# Substitutions in a minibinder against an EthD domain-containing protein

The target is an EthD domain-containing protein from Sphingomonadaceae.

Target sequence: MVKLIFMLKRRSGMSPADFRRHYEQSHVPLTLRHVGHLLKGYRRNYPQSALFNPSGRQVHLRTSDIEYDAIAEMWLENESDLAEMNRIFNDPEINPLFTADEAEFLEREQTLMIVSEELA

Starting binder: MLSKKEQEAFDEAEKLLKPVIEAIEKGDDNGKAASEIRELLKKSSFSGVMIALAVYLRFKKRR

Predicted complex (target, then binder):
């Protein structure tokens, strides 16, 4: 199993609500259309609050204080499916569709992807 | 170790990322690797660049 984690930052000047709407209504369907057949799971997490408790102190953060606007998770069966996802995302006819949609809502230089080993 | 399909993906990722890889391998990154990634993002999607990097880094270990 291959897991991808995305930490997404919204484009400057965009509200969190507009970011979520665009992500769920435009980018997610675009992703599922082109690579959904490779996904064993796809989850989007929208942070509501964060608690920080070093040395017994507890801090509640407002949504605006959280560094990322969404945390997305994708699971692929194996590395051969990751290879196929690479082919699809870098296809000369598909890649521009993602570039255009990303420009609508994403701060690309501050968005992060993590490839990780997932243990249960 | 790599299947034919996996080797093809690795080769394509290496080709796409060549300036980034060269900057990293030189070991003296005065922001060169970050600059090369910014240049790639001018002509390619975030998704495309990042998945290619994931392919390169994971499959390099398996070669």
């Amino acid at each position: 199993m291959v897991k991808l984690i995305f930490m997404l930052k919204r484009r400057s000047g965009m509200s969190p609500a507009d970011f979520r709407r665009h992500y769920e209504q435009s980018h997610v369907p675009l992703t599922l259309r082109h690579v959904g057949h490779l996904l064993k799971g796809y989850r989007r997490n929208y942070p509501q609050s964060a608690l920080f408790n070093p040395s017994g102190r507890q801090v509640h953060l407002r949504t605006s204080d959280i560094e990322y606007d969404a945390i997305a998770e994708m699971w692929l069966e194996n590395e051969s499916d990751l290879a196929e996802m690479n082919r699809i995302f870098n296809d000369p006819e598909i890649n521009p569709l993602f570039t255009a949609d990303e420009a609508e809502f994403l701060e690309r230089e501050q968005t992060l992807m993590i490839v990780s080993e997932e243990l249960a | 170790m790599l299947s034919k399909k996996e080797q093809e993906a690795f080769d394509e990722a290496e080709k796409l990322l060549k300036p980034v890889i060269e900057a990293i391998e030189k070991g003296d990154d005065n922001g060169k690797a970050a600059s090369e990634i910014r240049e790639l993002l001018k002509k390619s999607s975030f998704s495309g660049v990042m998945i290619a990097l994931a392919v390169y880094l994971r499959f390099k270990k398996r070669r």

All structures and binding outcomes here are computational predictions, and none has been measured.

## Helix 1 and the surrounding contacts

The first mutant carries K5E, E6H and L41F, and its predicted affinity falls below that of the starting design, which remains the parent. Binder His6 keeps Glu6's hydrogen bonds to target Ser80, and Glu5 adds its own. In binder helix 2, Phe41 reaches target Glu109 as well as Arg108. Binder Arg58 loses target Val115, but the contacts, mostly gains, don't explain the decline.

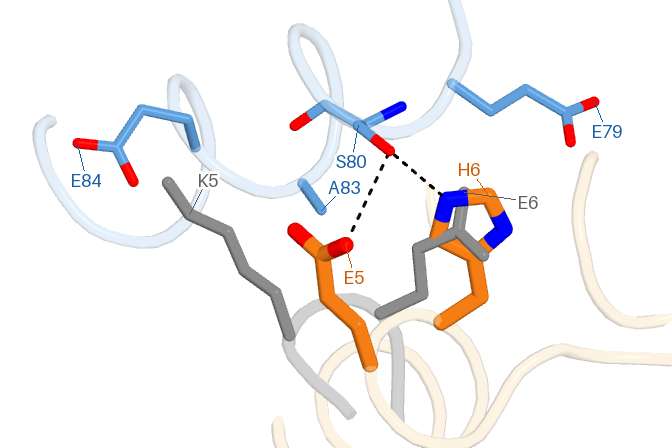
E6H and K5E near target Glu79, Ser80 and Glu84, with old side chains gray, new ones orange and target residues blue. In every panel, a dashed line is a polar contact in that particular model; the discussion ignores those that don't recur across predictions.

For E6Q, S45G and R58Q together, the computed outcome is a large loss, with no reliable placement on the target. In the parent, loop residue Ser45 hydrogen-bonds to target Asn95 and rests against Phe98 and Thr99, while binder Arg58 forms a salt bridge with target Glu79. Glycine may loosen the loop and glutamine lacks the charge, but their effects can't be separated.

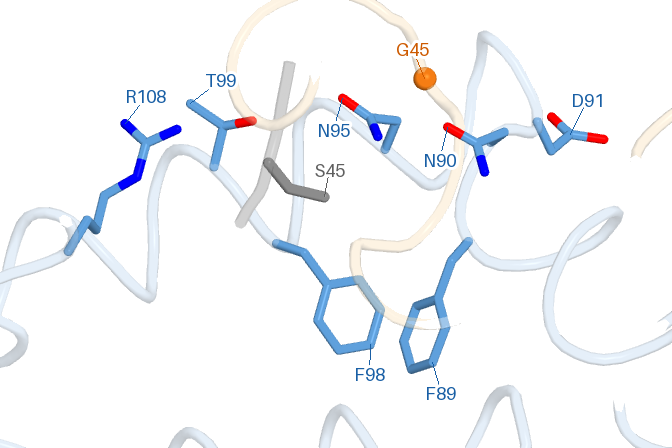
S45G laid onto the parent's pose, near target Asn95, Phe98 and Thr99.

The mutant with L16I, L41F and F59M is predicted to underperform the parent. Binder Ile16 gains a closer contact with target Asn90, but Met59 gives up the phenyl ring's contact with target Ala83, and binder Glu6 lets go of target Ser80. L41F again reaches target Glu109, though it is never tested alone.

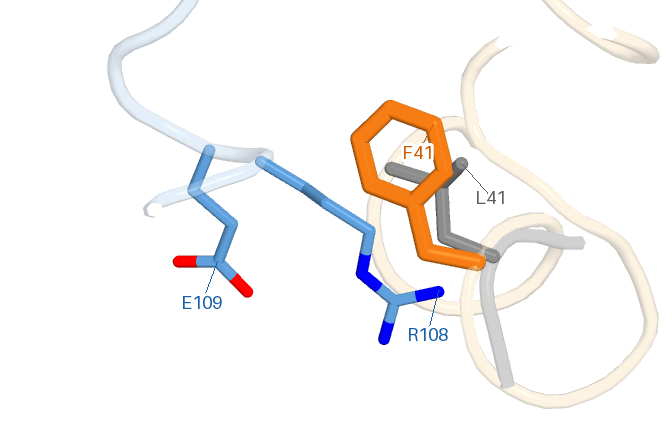
L41F beside target Arg108 and Glu109.

With E6L, L16Y and R58H, the modelled binder becomes much weaker and has no dependable bound position. Leucine cannot make Glu6's side-chain hydrogen bonds to target Ser80. Histidine, shorter than arginine and mostly neutral, is probably a poor partner for target Glu79, while tyrosine adds bulk near target Asn90. Any of these could contribute.

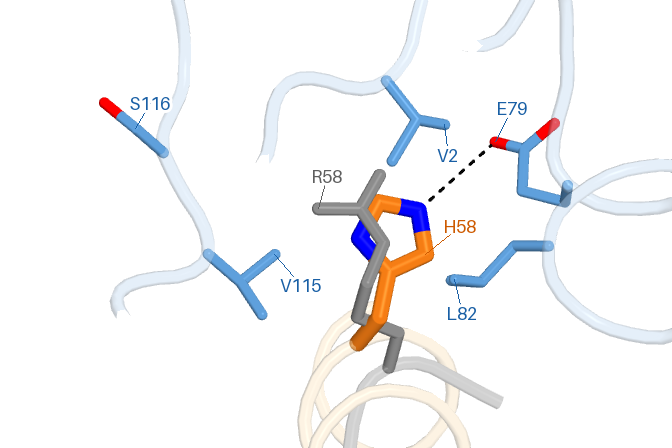
R58H among target Val2, Glu79 and Val115.

A9R alone is expected to weaken binding. Binder Ala9 sits against target Ala83. Arginine keeps that contact but extends to target Arg87, bringing positive charges together. Repulsion is the likely cost, and binder Glu6 also loses its hydrogen bond to the backbone of target Ser80.

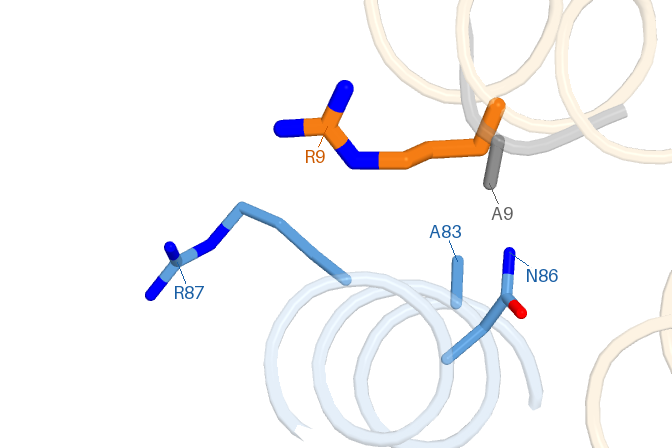
A9R beside target Ala83, Asn86 and Arg87.

## Helix 3 and the loop leading into it

Putting G48N into the parent loosens its predicted grip. Binder Gly48 makes a backbone hydrogen bond to target Asn90. Asparagine replaces it with a side-chain bond and leans on target Phe89 and Asn90. The extra contact doesn't pay, perhaps because glycine lets the helix backbone approach more closely.

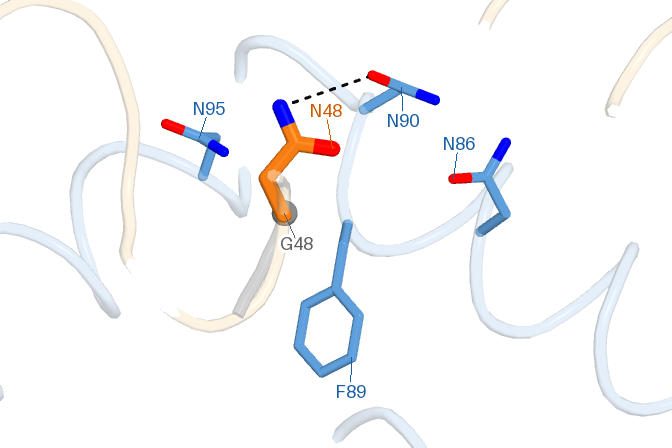
G48N with target Asn86, Phe89, Asn90 and Asn95.

Combining S3A, S44Q and I51H lowers computed affinity sharply. Binder position 3 loses only a faint contact with target Ser80, and position 44 loses its hydrogen bond to target Asn95. Binder Ile51 lies among target Leu82, Met85, Asn86 and Phe89, and histidine stays there, trading Leu82 for Met113. A polar ring in this largely hydrophobic patch is a plausible cause, though not an isolated one.

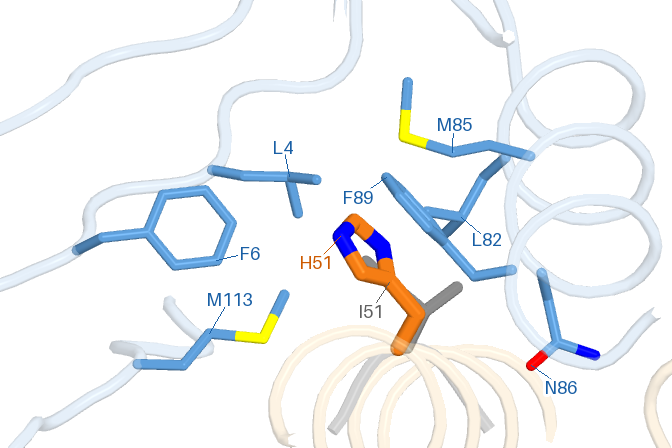
I51H among target Leu82, Met85, Phe89 and Met113.

The F46W mutant outperforms the parent in predicted binding and becomes the new parent. At the start of helix 3, Phe46 nestles among target Phe6, Arg108, Thr111 and Leu112, its backbone bonded to target Glu102. Tryptophan keeps all of this, reaches target Met113 and donates a hydrogen bond to the backbone of target Thr111. The larger indole probably fills the site better, and it offers an NH that phenylalanine lacks. The gain comes even though binder Leu41 stops packing against target Arg108.

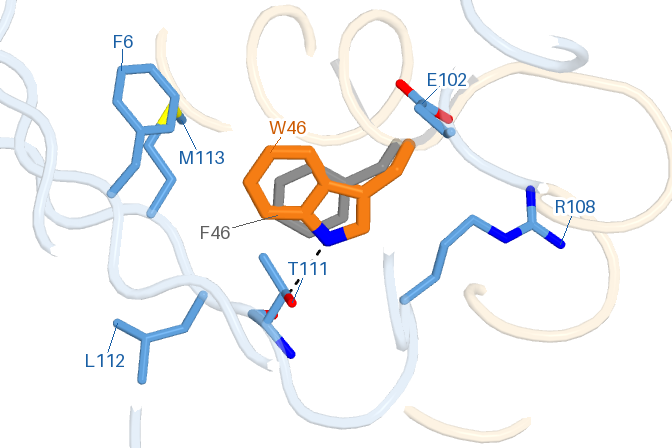
F46W among target Phe6, Arg108, Thr111, Leu112 and Met113.

Once L41W, S44N and W46R are introduced, the binder is predicted to be far weaker, and its placement is uncertain. Arginine puts a charge where the indole met target Phe6, Leu112 and Met113, probably a poor exchange. The other substitutions alter residues that hydrogen-bond to target Arg108 and Asn95, so they may share the blame.

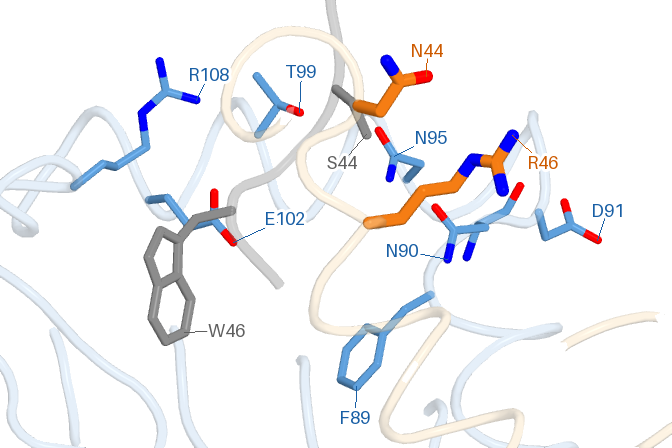
W46R and S44N laid onto the parent's pose, near target Asn95, Glu102 and Arg108.

E6W, W46D and M50E together are expected to weaken binding greatly, and no trustworthy complex emerges. Binder Trp46 and Met50 both cover target Met113 in the parent. Carboxylates would be costly to bury there, and Asp46 might also repel target Glu102. Meanwhile, E6W removes the glutamate that bonds to target Ser80.

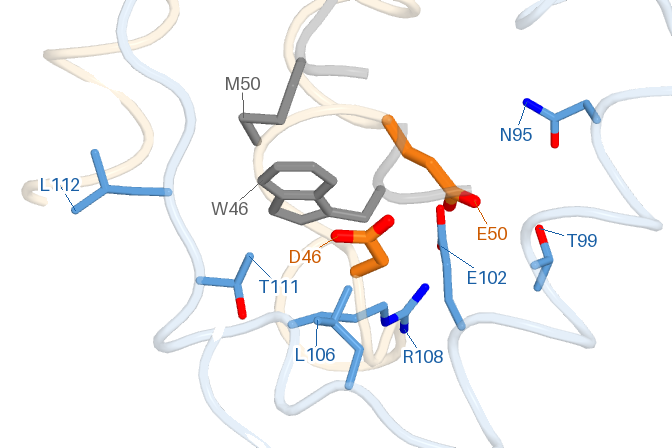
W46D and M50E laid onto the parent's pose, near target Glu102, Arg108 and Leu112.

Adding A9S, S44Y and S47N improves the modelled grip, and this mutant becomes the parent, retaining F46W. Binder Ser9 keeps the contact with target Ala83 and adds hydrogen bonds to its backbone and to target Asn86. Unlike arginine, serine offers polarity with little bulk and no charge. Binder Tyr44 trades a hydrogen bond to target Asn95 for a backbone bond to target Arg108. Binder Asn47 still meets target Phe89 and keeps its backbone bond to target Glu102, but loses serine's side-chain bond there. Binder Trp46 also gains a bond to the backbone of target Arg108. The credit belongs to the combination.

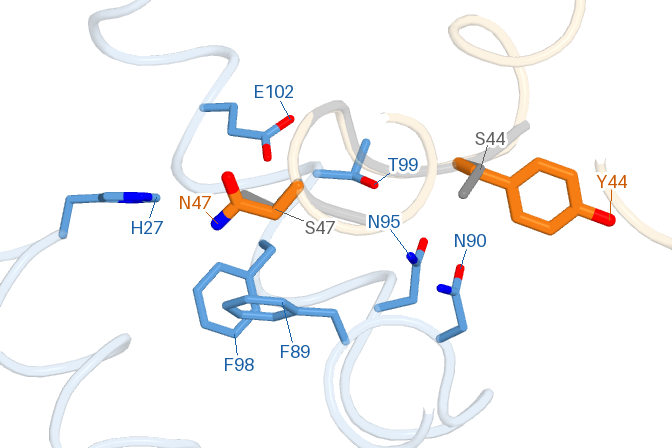
S47N and S44Y near target Phe89, Asn95 and Glu102.

With S45I, A52P and R58F, predicted affinity drops far below the parent's, leaving no clear binding mode. Isoleucine lacks the hydroxyl that bonds to target Asn95, and phenylalanine cannot form a salt bridge with target Glu79. Proline may also distort helix 3 just where the backbone of binder Ala52 bonds to target Asn86.

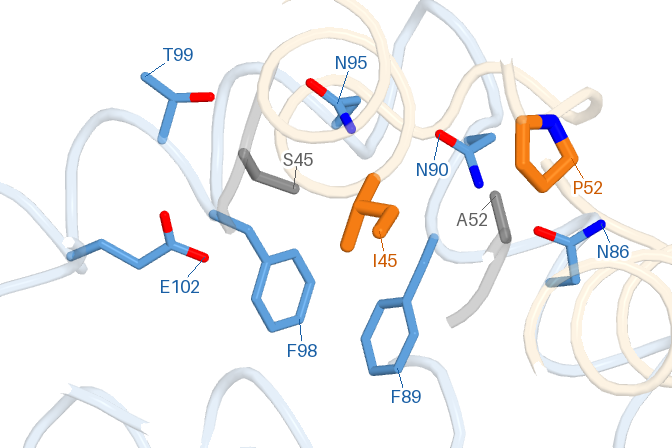
S45I and A52P laid onto the parent's pose, near target Asn86, Asn95 and Phe98.

## Charged residues along the rim

The predicted outcome of E12L is essentially no change, so the parent stays. Binder Glu12 has no consistent partner on the target, and leucine only grazes target Asn86, Arg87 and Asn90. The position seems too peripheral for a hydrophobic side chain to help.

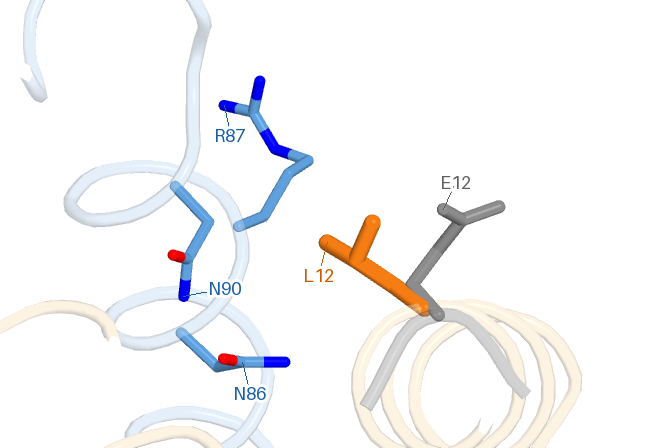
E12L near target Asn86, Arg87 and Asn90.

The R62I mutant roughly matches the parent in computed binding and is not carried forward. Isoleucine still touches target Glu79 but loses the salt bridge. Binder Arg58 pairs with the same glutamate, which may make the charge on Arg62 dispensable.

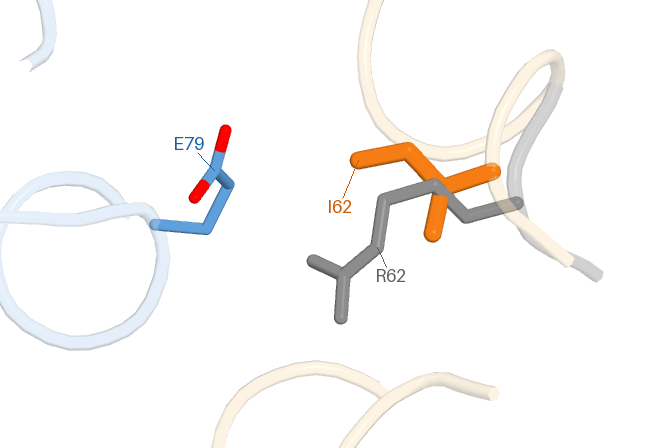
R62I beside target Glu79.

With K5L, the modelled binder is neither clearly tighter nor weaker, and the parent is kept. Binder Lys5 forms a salt bridge with target Glu84, whereas leucine merely brushes that residue and target Ser80 and Ala83. Salt bridges at an interface's edge often contribute little because water competes for both charges, which may apply here.

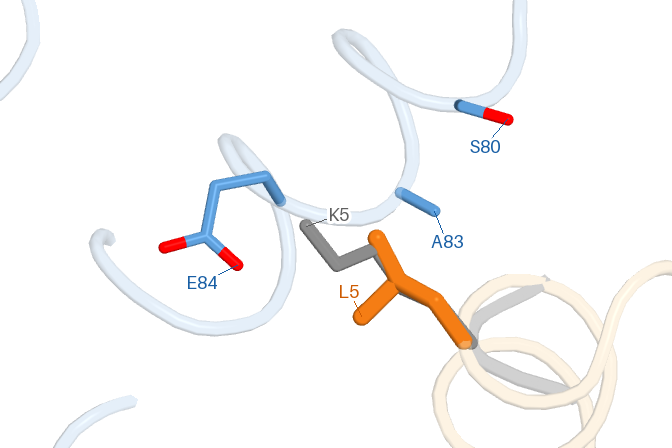
K5L near target Ser80, Ala83 and Glu84.

K5N is expected to leave binding about as it is, so Lys5 stays. Asparagine also gives up the bridge to target Glu84 and makes only a glancing contact with target Ala83. Similar results from polar and hydrophobic replacements suggest that this position matters little.

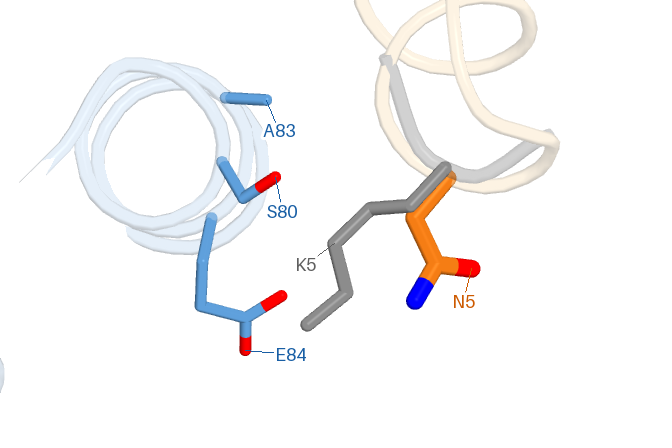
K5N near target Ser80, Ala83 and Glu84.

Placing E6A on the parent loosens its predicted hold. Alanine loses the hydrogen bonds and packing that binder Glu6 makes with target Ser80, and removing a like charge near target Glu79 apparently doesn't compensate. Binder Ser9, Trp46 and Arg58 also lose contacts, but the same losses accompany the neutral R62I, which points to target Ser80 as the important partner.

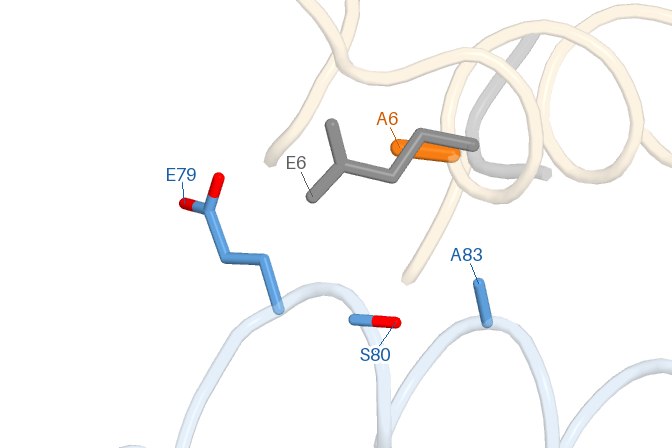
E6A beside target Glu79, Ser80 and Ala83.

## What the target wants from a binder

The best design carries A9S, S44Y, F46W and S47N. It is predicted to bind far better than the starting design, and its interface is modelled with confidence.

Final binder: MLSKKEQESFDEAEKLLKPVIEAIEKGDDNGKAASEIRELLKKYSWNGVMIALAVYLRFKKRR

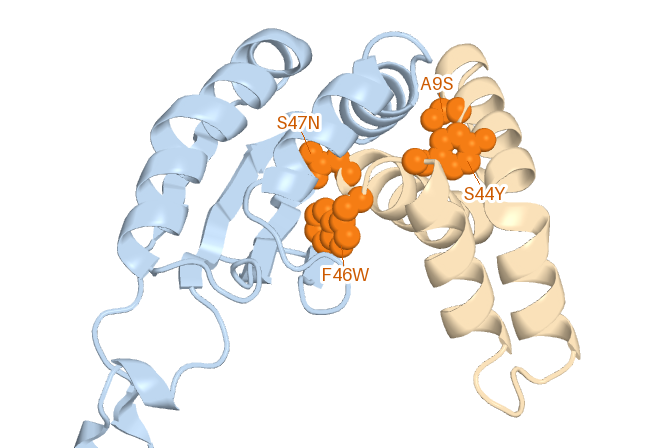
The final complex, with the target pale blue, the binder pale orange and the substituted side chains as orange spheres.

The predictions favor a large aromatic at binder position 46, against target Phe6, Leu112 and Met113. Tryptophan, which also hydrogen-bonds to the target backbone, is the only substitution that helps on its own. Nearby, the better designs keep hydrophobic Met50 and Ile51, and glycine is preferred to asparagine at position 48, opposite target Asn90.

Around that core, the predictions favor well-placed hydrogen bonds, including those from binder Glu6 to target Ser80. A small polar Ser9 facing target Ala83 and Asn86 is favored as a set with binder Tyr44 and Asn47. Binder Ser45, bonded to target Asn95, and binder Arg58, paired with target Glu79, look worth keeping, although they are only ever replaced in combinations. Binder positions 5, 12 and 62 tolerate the replacements tried.

The predictions argue against a long positive side chain near target Arg87 and against trimming binder Glu6 to alanine. With less certainty, since the evidence comes from combined substitutions, they also disfavor charged or polar replacements at binder positions 46, 50 and 51, and proline within helix 3.